# Recognizing the strands and loops of a Pseudomonas GspH/FimT family protein

The site on this Pseudomonas GspH/FimT family protein posed a problem of mixed chemistry. Its strands carried alanine, threonine and leucine among charged residues, and its loops bore several acids. Covering such a surface displaces water, and a binder must compensate the polar groups it buries.

Target sequence: MGELHRALSSARLEAINRSMSMSVVAVDGDWGGELEIRTGDGSDPDDVVRKLPGMAPGAAVTATGDVETIQFNSLGGLESPAAAVLFDYSRGDSAKAVSVCPTGRIIAGDEC

Starting nanobody sequence: QVQLQESGGGLVQAGGSLRLSCTTSGFTSDIVIMSWFRQAPGEEREFVGRILYSDGSTRYADSVKGRFTISRDNAKNTFYLQMNSLKTEDTAVYYCAALLRGEPDRYWGQGTQVTVSS

In silico complex, binder last:
Amino acid sequence: MGELHRALSSARLEAINRSMSMSVVAVDGDWGGELEIRTGDGSDPDDVVRKLPGMAPGAAVTATGDVETIQFNSLGGLESPAAAVLFDYSRGDSAKAVSVCPTGRIIAGDEC
Amino acid sequence: QVQLQESGGGLVQAGGSLRLSCTTSGFTSDIVIMSWFRQAPGEEREFVGRILYSDGSTRYADSVKGRFTISRDNAKNTFYLQMNSLKTEDTAVYYCAALLRGEPDRYWGQGTQVTVSS
């Protein structure tokens, strides 16, 4: 879970610092696998700024709305999807939830 | 007290089917996510699948996709795991787990044993 939280926070900060949209993309639709931080809306795989390796074996992550991309606008707000996204992480006996709020704030649990 | 209890486990031959139930009680807020996990001897607990309470959408681990189905009973907070085309590799203790609104940690059941013999 910490890896996903750091990736989201990093992309949000990059969006603010560069004054442009930045996205986190689950490359194979698997948030527990390889992630990429891309410029813009994340649709072009040639726009990769940073590649992040997958989580440890046995980790599972799901996202509400089956979203595969989180896009932050230049102010650090959530540009896409239009609603908060709840990520649900599990590995072994550990299970955590993190939400990306419409303001772009990344919080523990499901309450934005 | 929030409590989850799995039931329906047992011994079944490979290629067979089994339906697990997760009965819930003591909830003081809405369920957001209900999940199924399993743990084989000497291995870490692994994700099997989950259902979102809001829209009923499901996601499954690749190892069970197409063979396992999660559903819920509209009349009660009872969740099911239908397991078809069972393999010996599916042998494990199966757990249900619930994420409640406003709570950062999940509630876990005690588990039910599923044994698939060849």

All structures and outcomes here were computed, and none was tested by experiment. Numbering ran sequentially along each chain, without an antibody scheme. Each mutation was made in the best design so far, called the baseline, and was carried forward only if it improved on it.

## Trial 1: G to Y at position 102

Binder G102 lay in CDR3, the third antigen-binding loop, and its partners were unknown because the starting design could not be placed reliably. Tyrosine here, compared with the baseline, was predicted to reduce affinity. The variant's placement was also uncertain, so no contact explained the loss.

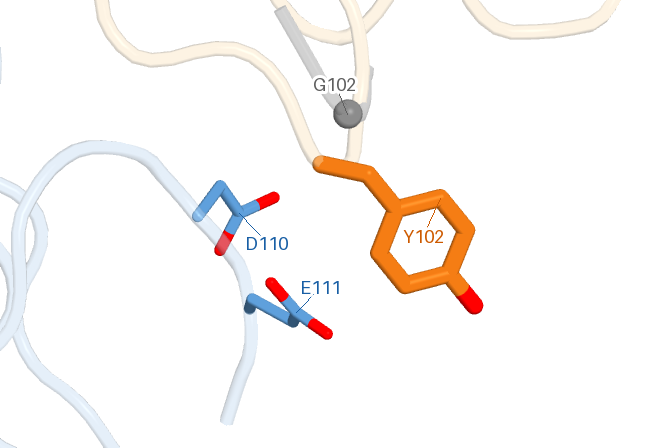
G to Y at position 102 near target D110 and E111, with the old side chain gray, the new one orange and target residues blue. Only one of the repeated predictions is pictured each time, with dashes for its possible hydrogen bonds; only those that persist from model to model count as bonds in the text.

## Trial 2: G to S at position 102

A serine variant was built at the same glycine, whose contacts remained undefined. Toward the target, it was the weaker binder in the prediction. Again no dependable pose emerged. Since both replacements did harm, the loop may have needed glycine's backbone freedom.

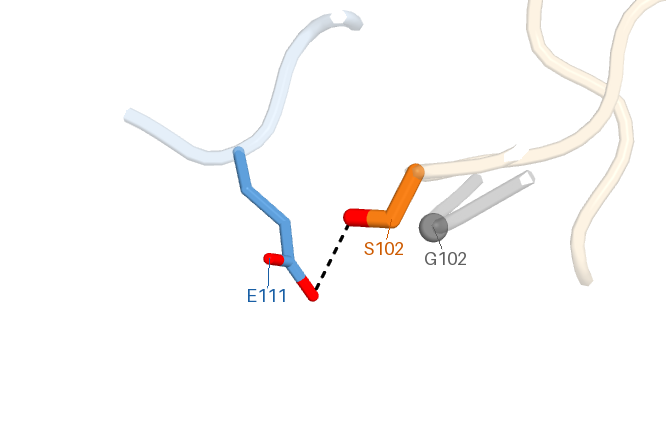
G to S at position 102 near target E111, with the old binder laid onto the new pose.

## Trial 3: L to H at position 100

Histidine replaced L100, another CDR3 residue without assignable contacts. The mutation tended to leave predicted binding alone. H100 only grazed target D110, probably too lightly to matter, and the starting design remained the baseline.

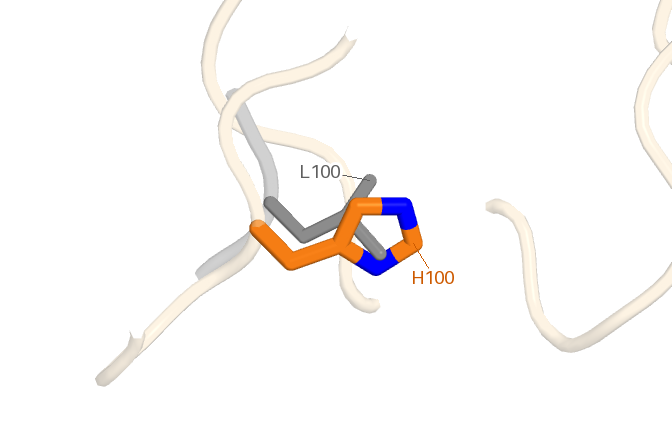
L to H at position 100, with no target residue close enough to draw.

## Trial 4: P to S at position 104

Serine replaced CDR3 residue P104, whose partners were likewise unknown. Judged against the baseline, it conferred greatly improved predicted binding and was carried forward.

S104 formed a hydrogen bond from its backbone to that of target A97 and rested against target A108. Proline has no amide hydrogen and restricts the chain's shape, so its removal probably let the loop pair with the target strand.

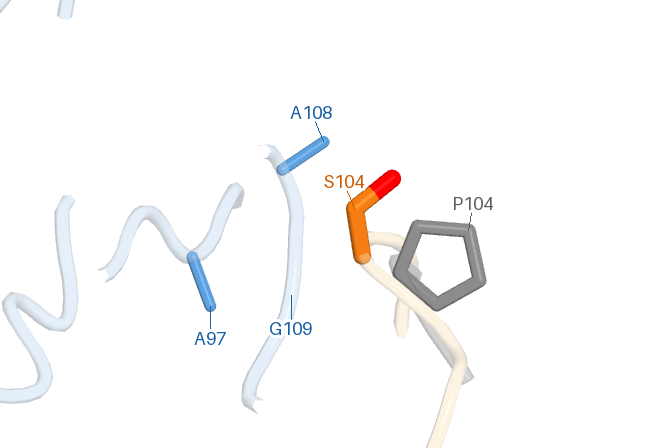
P to S at position 104, with target A97, A108 and G109.

## Trial 5: R to F at position 106

In CDR3, R106 formed a salt bridge with target D88 and touched target A95. The phenylalanine variant was predicted to be a far stronger binder than the baseline, and took its place.

F106 lay against target D88, A95 and K96 and made a main-chain hydrogen bond with A95. Binder R50 took up a salt bridge with D88, while binder D105 ceased packing against K96. The ring probably seated the loop along the strand while leaving the aspartate to another arginine.

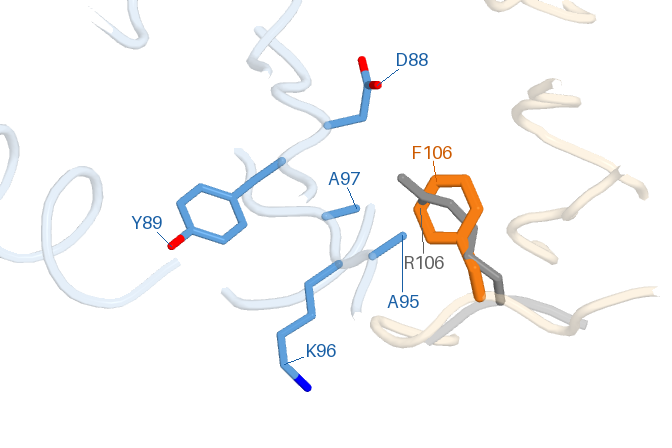
R to F at position 106, with target D88, Y89, A95, K96 and A97.

## Trial 6: F to Y at position 106

Tyrosine added a hydroxyl to binder F106, which covered target D88, A95 and K96. Compared with the baseline, this was predicted to reduce affinity. Y106 still touched A95 and K96 but lost the D88 contact and the backbone bond to A95. Accommodating the hydroxyl may have shifted both ring and main chain.

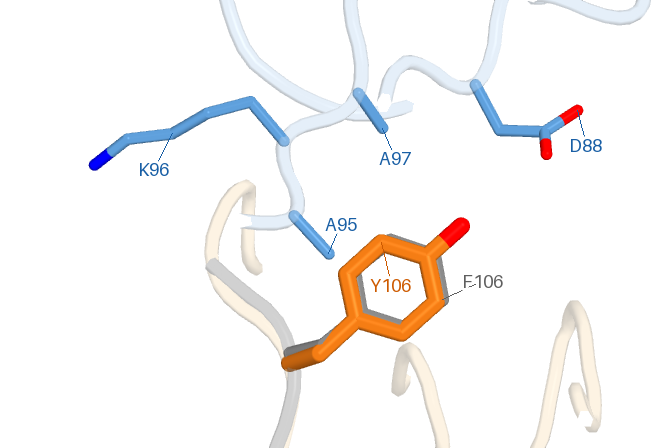
F to Y at position 106, with target D88, A95, K96 and A97.

## Trial 7: R to H at position 101

CDR3 residue R101 formed a salt bridge with target D110 and leaned on target E111. The histidine variant, built from the baseline, was modelled as neither stronger nor weaker. H101 touched and hydrogen-bonded to both acids, which apparently compensated for the missing ion pair. Arginine was retained.

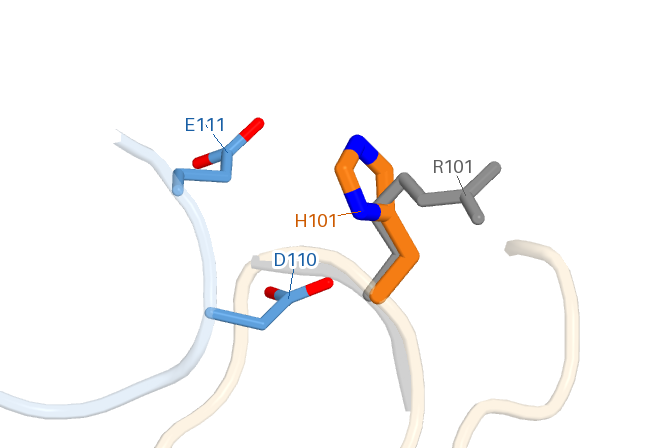
R to H at position 101, with target D110 and E111.

## Trial 8: S to A at position 104

Alanine removed the hydroxyl of binder S104, a residue that paired with the backbone of target A97 and touched target A108. The mutation tended to leave computed binding unchanged. A104 kept the same contacts, suggesting that serine's earlier benefit owed little to its hydroxyl.

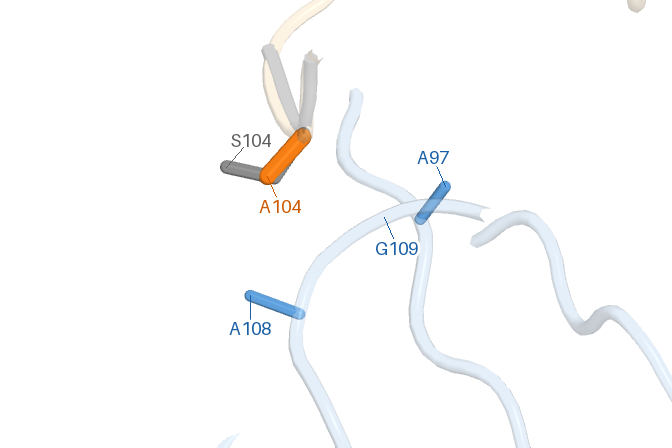
S to A at position 104, with target A97, A108 and G109.

## Trial 9: I to Y at position 33

In CDR1, I33 sat against target L86 and D88. Judged against the baseline, tyrosine here conferred sharply diminished predicted binding. The binder could no longer be placed reliably. A long aromatic side chain may have been too large for the space that isoleucine filled.

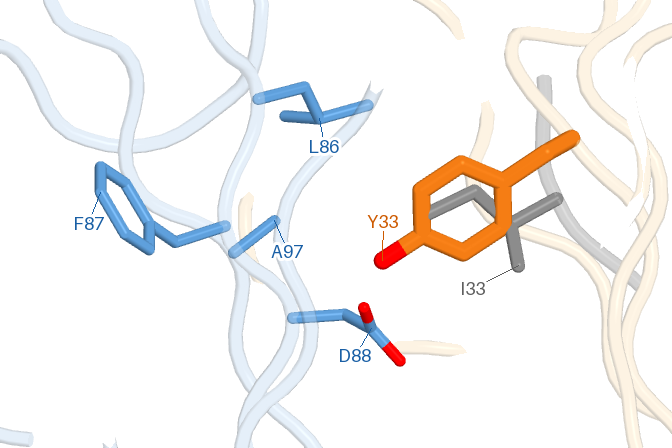
I to Y at position 33, with target L86, F87, D88 and A97.

## Trial 10: R to T at position 59

CDR2 residue R59 lay against target T62 and formed a salt bridge with D66 in a target loop. The threonine variant was expected to be a weaker binder than the baseline. T59 kept only the T62 contact. Short and neutral, it could not pair with the aspartate, which likely explained the decline.

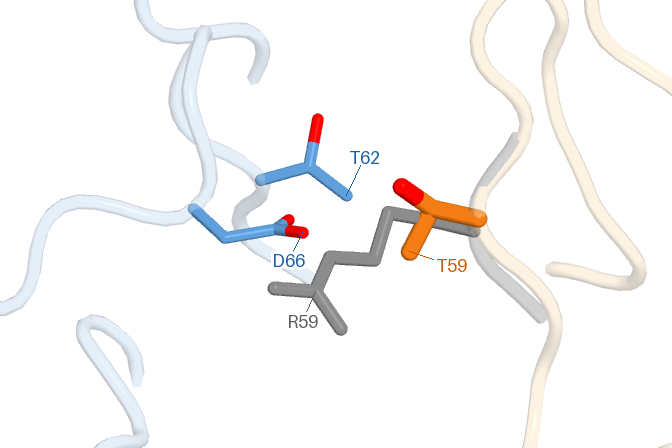
R to T at position 59, with target T62 and D66.

## Trial 11: S to N at position 104

Binder S104 still met target A97 and A108. Asparagine in its place, compared with the baseline, was predicted to lower affinity. N104 preserved those contacts, but binder F106 lost its backbone bond to target A95. A side chain larger than serine or alanine may have disturbed the pairing farther along the strand.

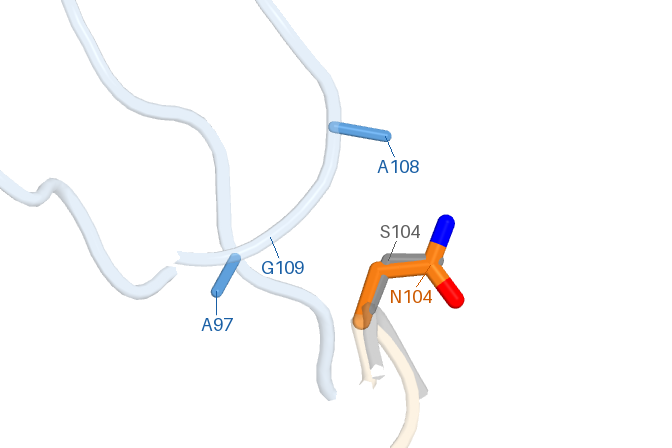
S to N at position 104, with target A97, A108 and G109.

## Trial 12: R to N at position 50

In CDR2, R50 touched and hydrogen-bonded to target T62, bonded to the backbone of target A63 and formed a salt bridge with target D88. The asparagine variant, built from the baseline, was the weaker binder by prediction.

N50 hydrogen-bonded to T62 and D88, but the ion pair and the A63 bond vanished, and binder W108 lost contact with target A95. Neutral hydrogen bonds apparently could not replace arginine's charge and reach.

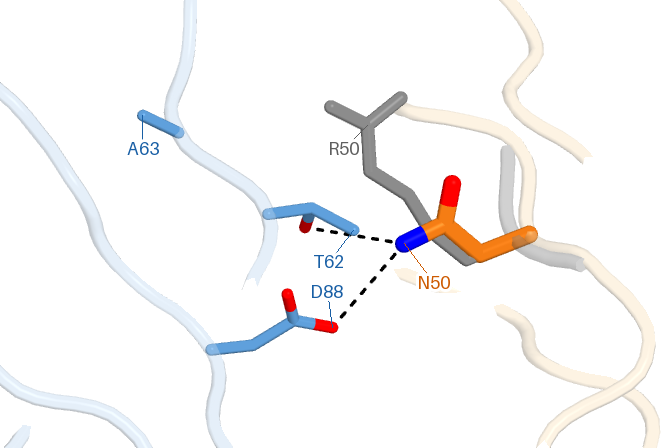
R to N at position 50, with target T62, A63 and D88.

## Trial 13: R to W at position 50

Tryptophan replaced the same arginine, which linked target T62, A63 and D88. This mutation tended to worsen predicted binding severely. No trustworthy pose remained from which to read contacts. The rigid indole lacked charge, as asparagine had, and plausibly added crowding as well.

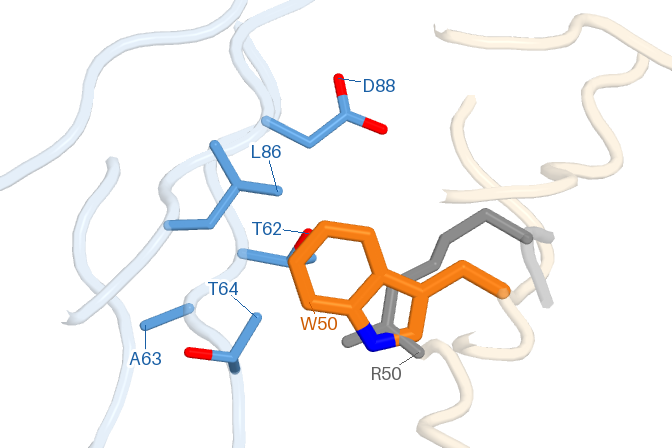
R to W at position 50, with target T62, A63, T64, L86 and D88.

## Trial 14: V to K at position 32

CDR1 residue V32 rested against target D110. Judged against the baseline, lysine here conferred diminished binding in the model. Yet K32 kept the contact and added a salt bridge to D110, while binder R101 gained one with target E111. The contacts did not explain the loss, although dehydrating and immobilizing a lysine can cost more than an ion pair returns.

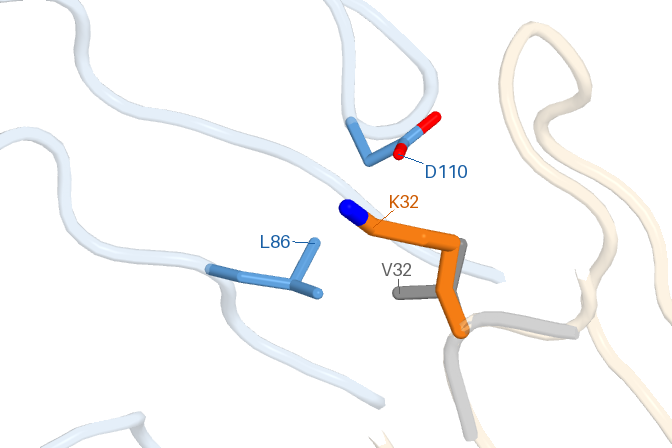
V to K at position 32, with target L86 and D110.

## Trial 15: V to T at position 32

Threonine exchanged a methyl for a hydroxyl in binder V32, the neighbor of target D110. The variant was no different from the baseline in predicted binding. T32 touched and hydrogen-bonded to D110, and binder R101 again gained a salt bridge with target E111. The new polar contacts may only have repaid those lost with water.

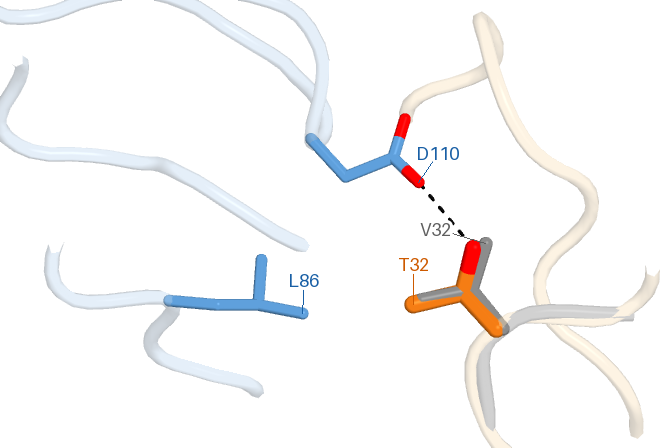
V to T at position 32, with target L86 and D110.

## Trial 16: E to A at position 103

CDR3 residue E103 merely brushed target G109 and D110. Alanine here, compared with the baseline, was predicted to preserve affinity. A103 made equally faint contact, suggesting that neither side chain contributed much. Glutamate stayed.

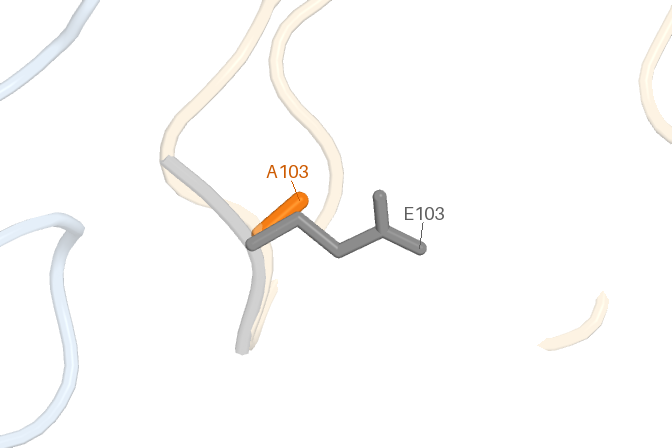
E to A at position 103, with no target residue near enough to be shown.

## Trial 17: G to Y at position 102

In the baseline carrying S104 and F106, binder G102 made a backbone hydrogen bond to target D110. The tyrosine variant built on this background was by far the weaker binder in the prediction.

Y102 lay against target E111, but the D110 bond disappeared. Binder R101 lost its packing against E111, and binder F106 its backbone bond to target A95. As the earlier tyrosine and serine variants had suggested, the loop probably relied on a shape that glycine adopted most easily.

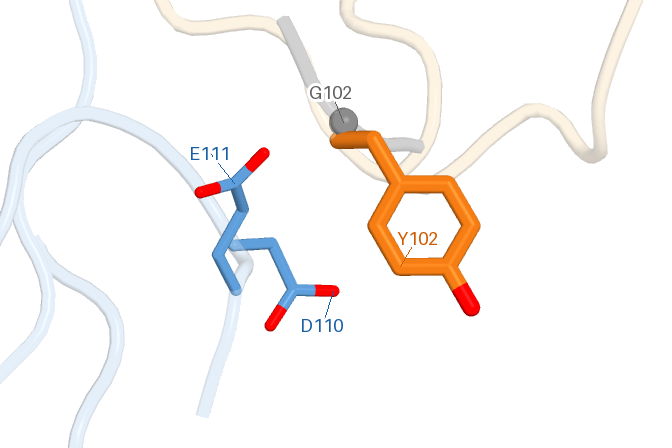
G to Y at position 102, with target D110 and E111.

## The design with P to S at position 104 and R to F at position 106

The best design overall carried these two mutations. It was predicted to bind far better than the start, and its interface was modelled with confidence.

Final sequence: QVQLQESGGGLVQAGGSLRLSCTTSGFTSDIVIMSWFRQAPGEEREFVGRILYSDGSTRYADSVKGRFTISRDNAKNTFYLQMNSLKTEDTAVYYCAALLRGESDFYWGQGTQVTVSS

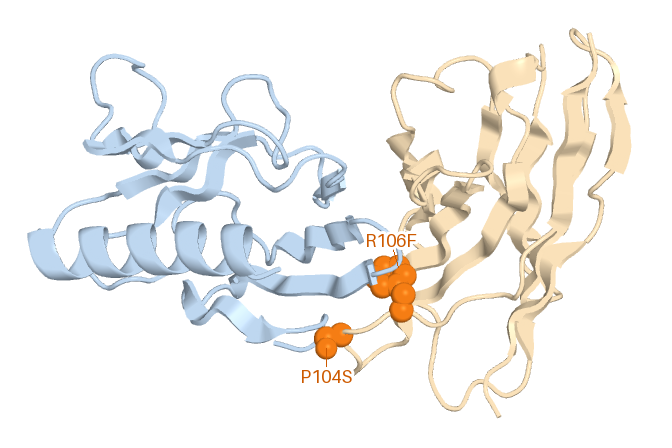
The whole final complex, with the target pale blue, the binder pale orange and side chains that differ from the start as orange spheres.

## What this target wanted from a binder

The predictions favored a CDR3 whose backbone paired with the target strand at A95 and A97. On the binder, this meant glycine at 102, serine or alanine at 104 and phenylalanine at 106. They also favored arginines at 50 and 59, reaching target D88 and D66, and isoleucine at 33 against target L86. Binder framework residues F37, R45, F47 and W108, together with L52, L99 and D105, completed the interface but were never varied.

Other binder positions were more permissive, accepting valine or threonine at 32, arginine or histidine at 101, and glutamate or alanine at 103.

The predictions disfavored proline or asparagine at 104, arginine or tyrosine at 106, serine or tyrosine at 102, large rings at 33 or 50, and short neutral residues at 50 or 59. Lysine at 32 also fared worse despite the nearby acids. Positive charge was favored at particular positions, around a loop whose backbone could lie along the target strand.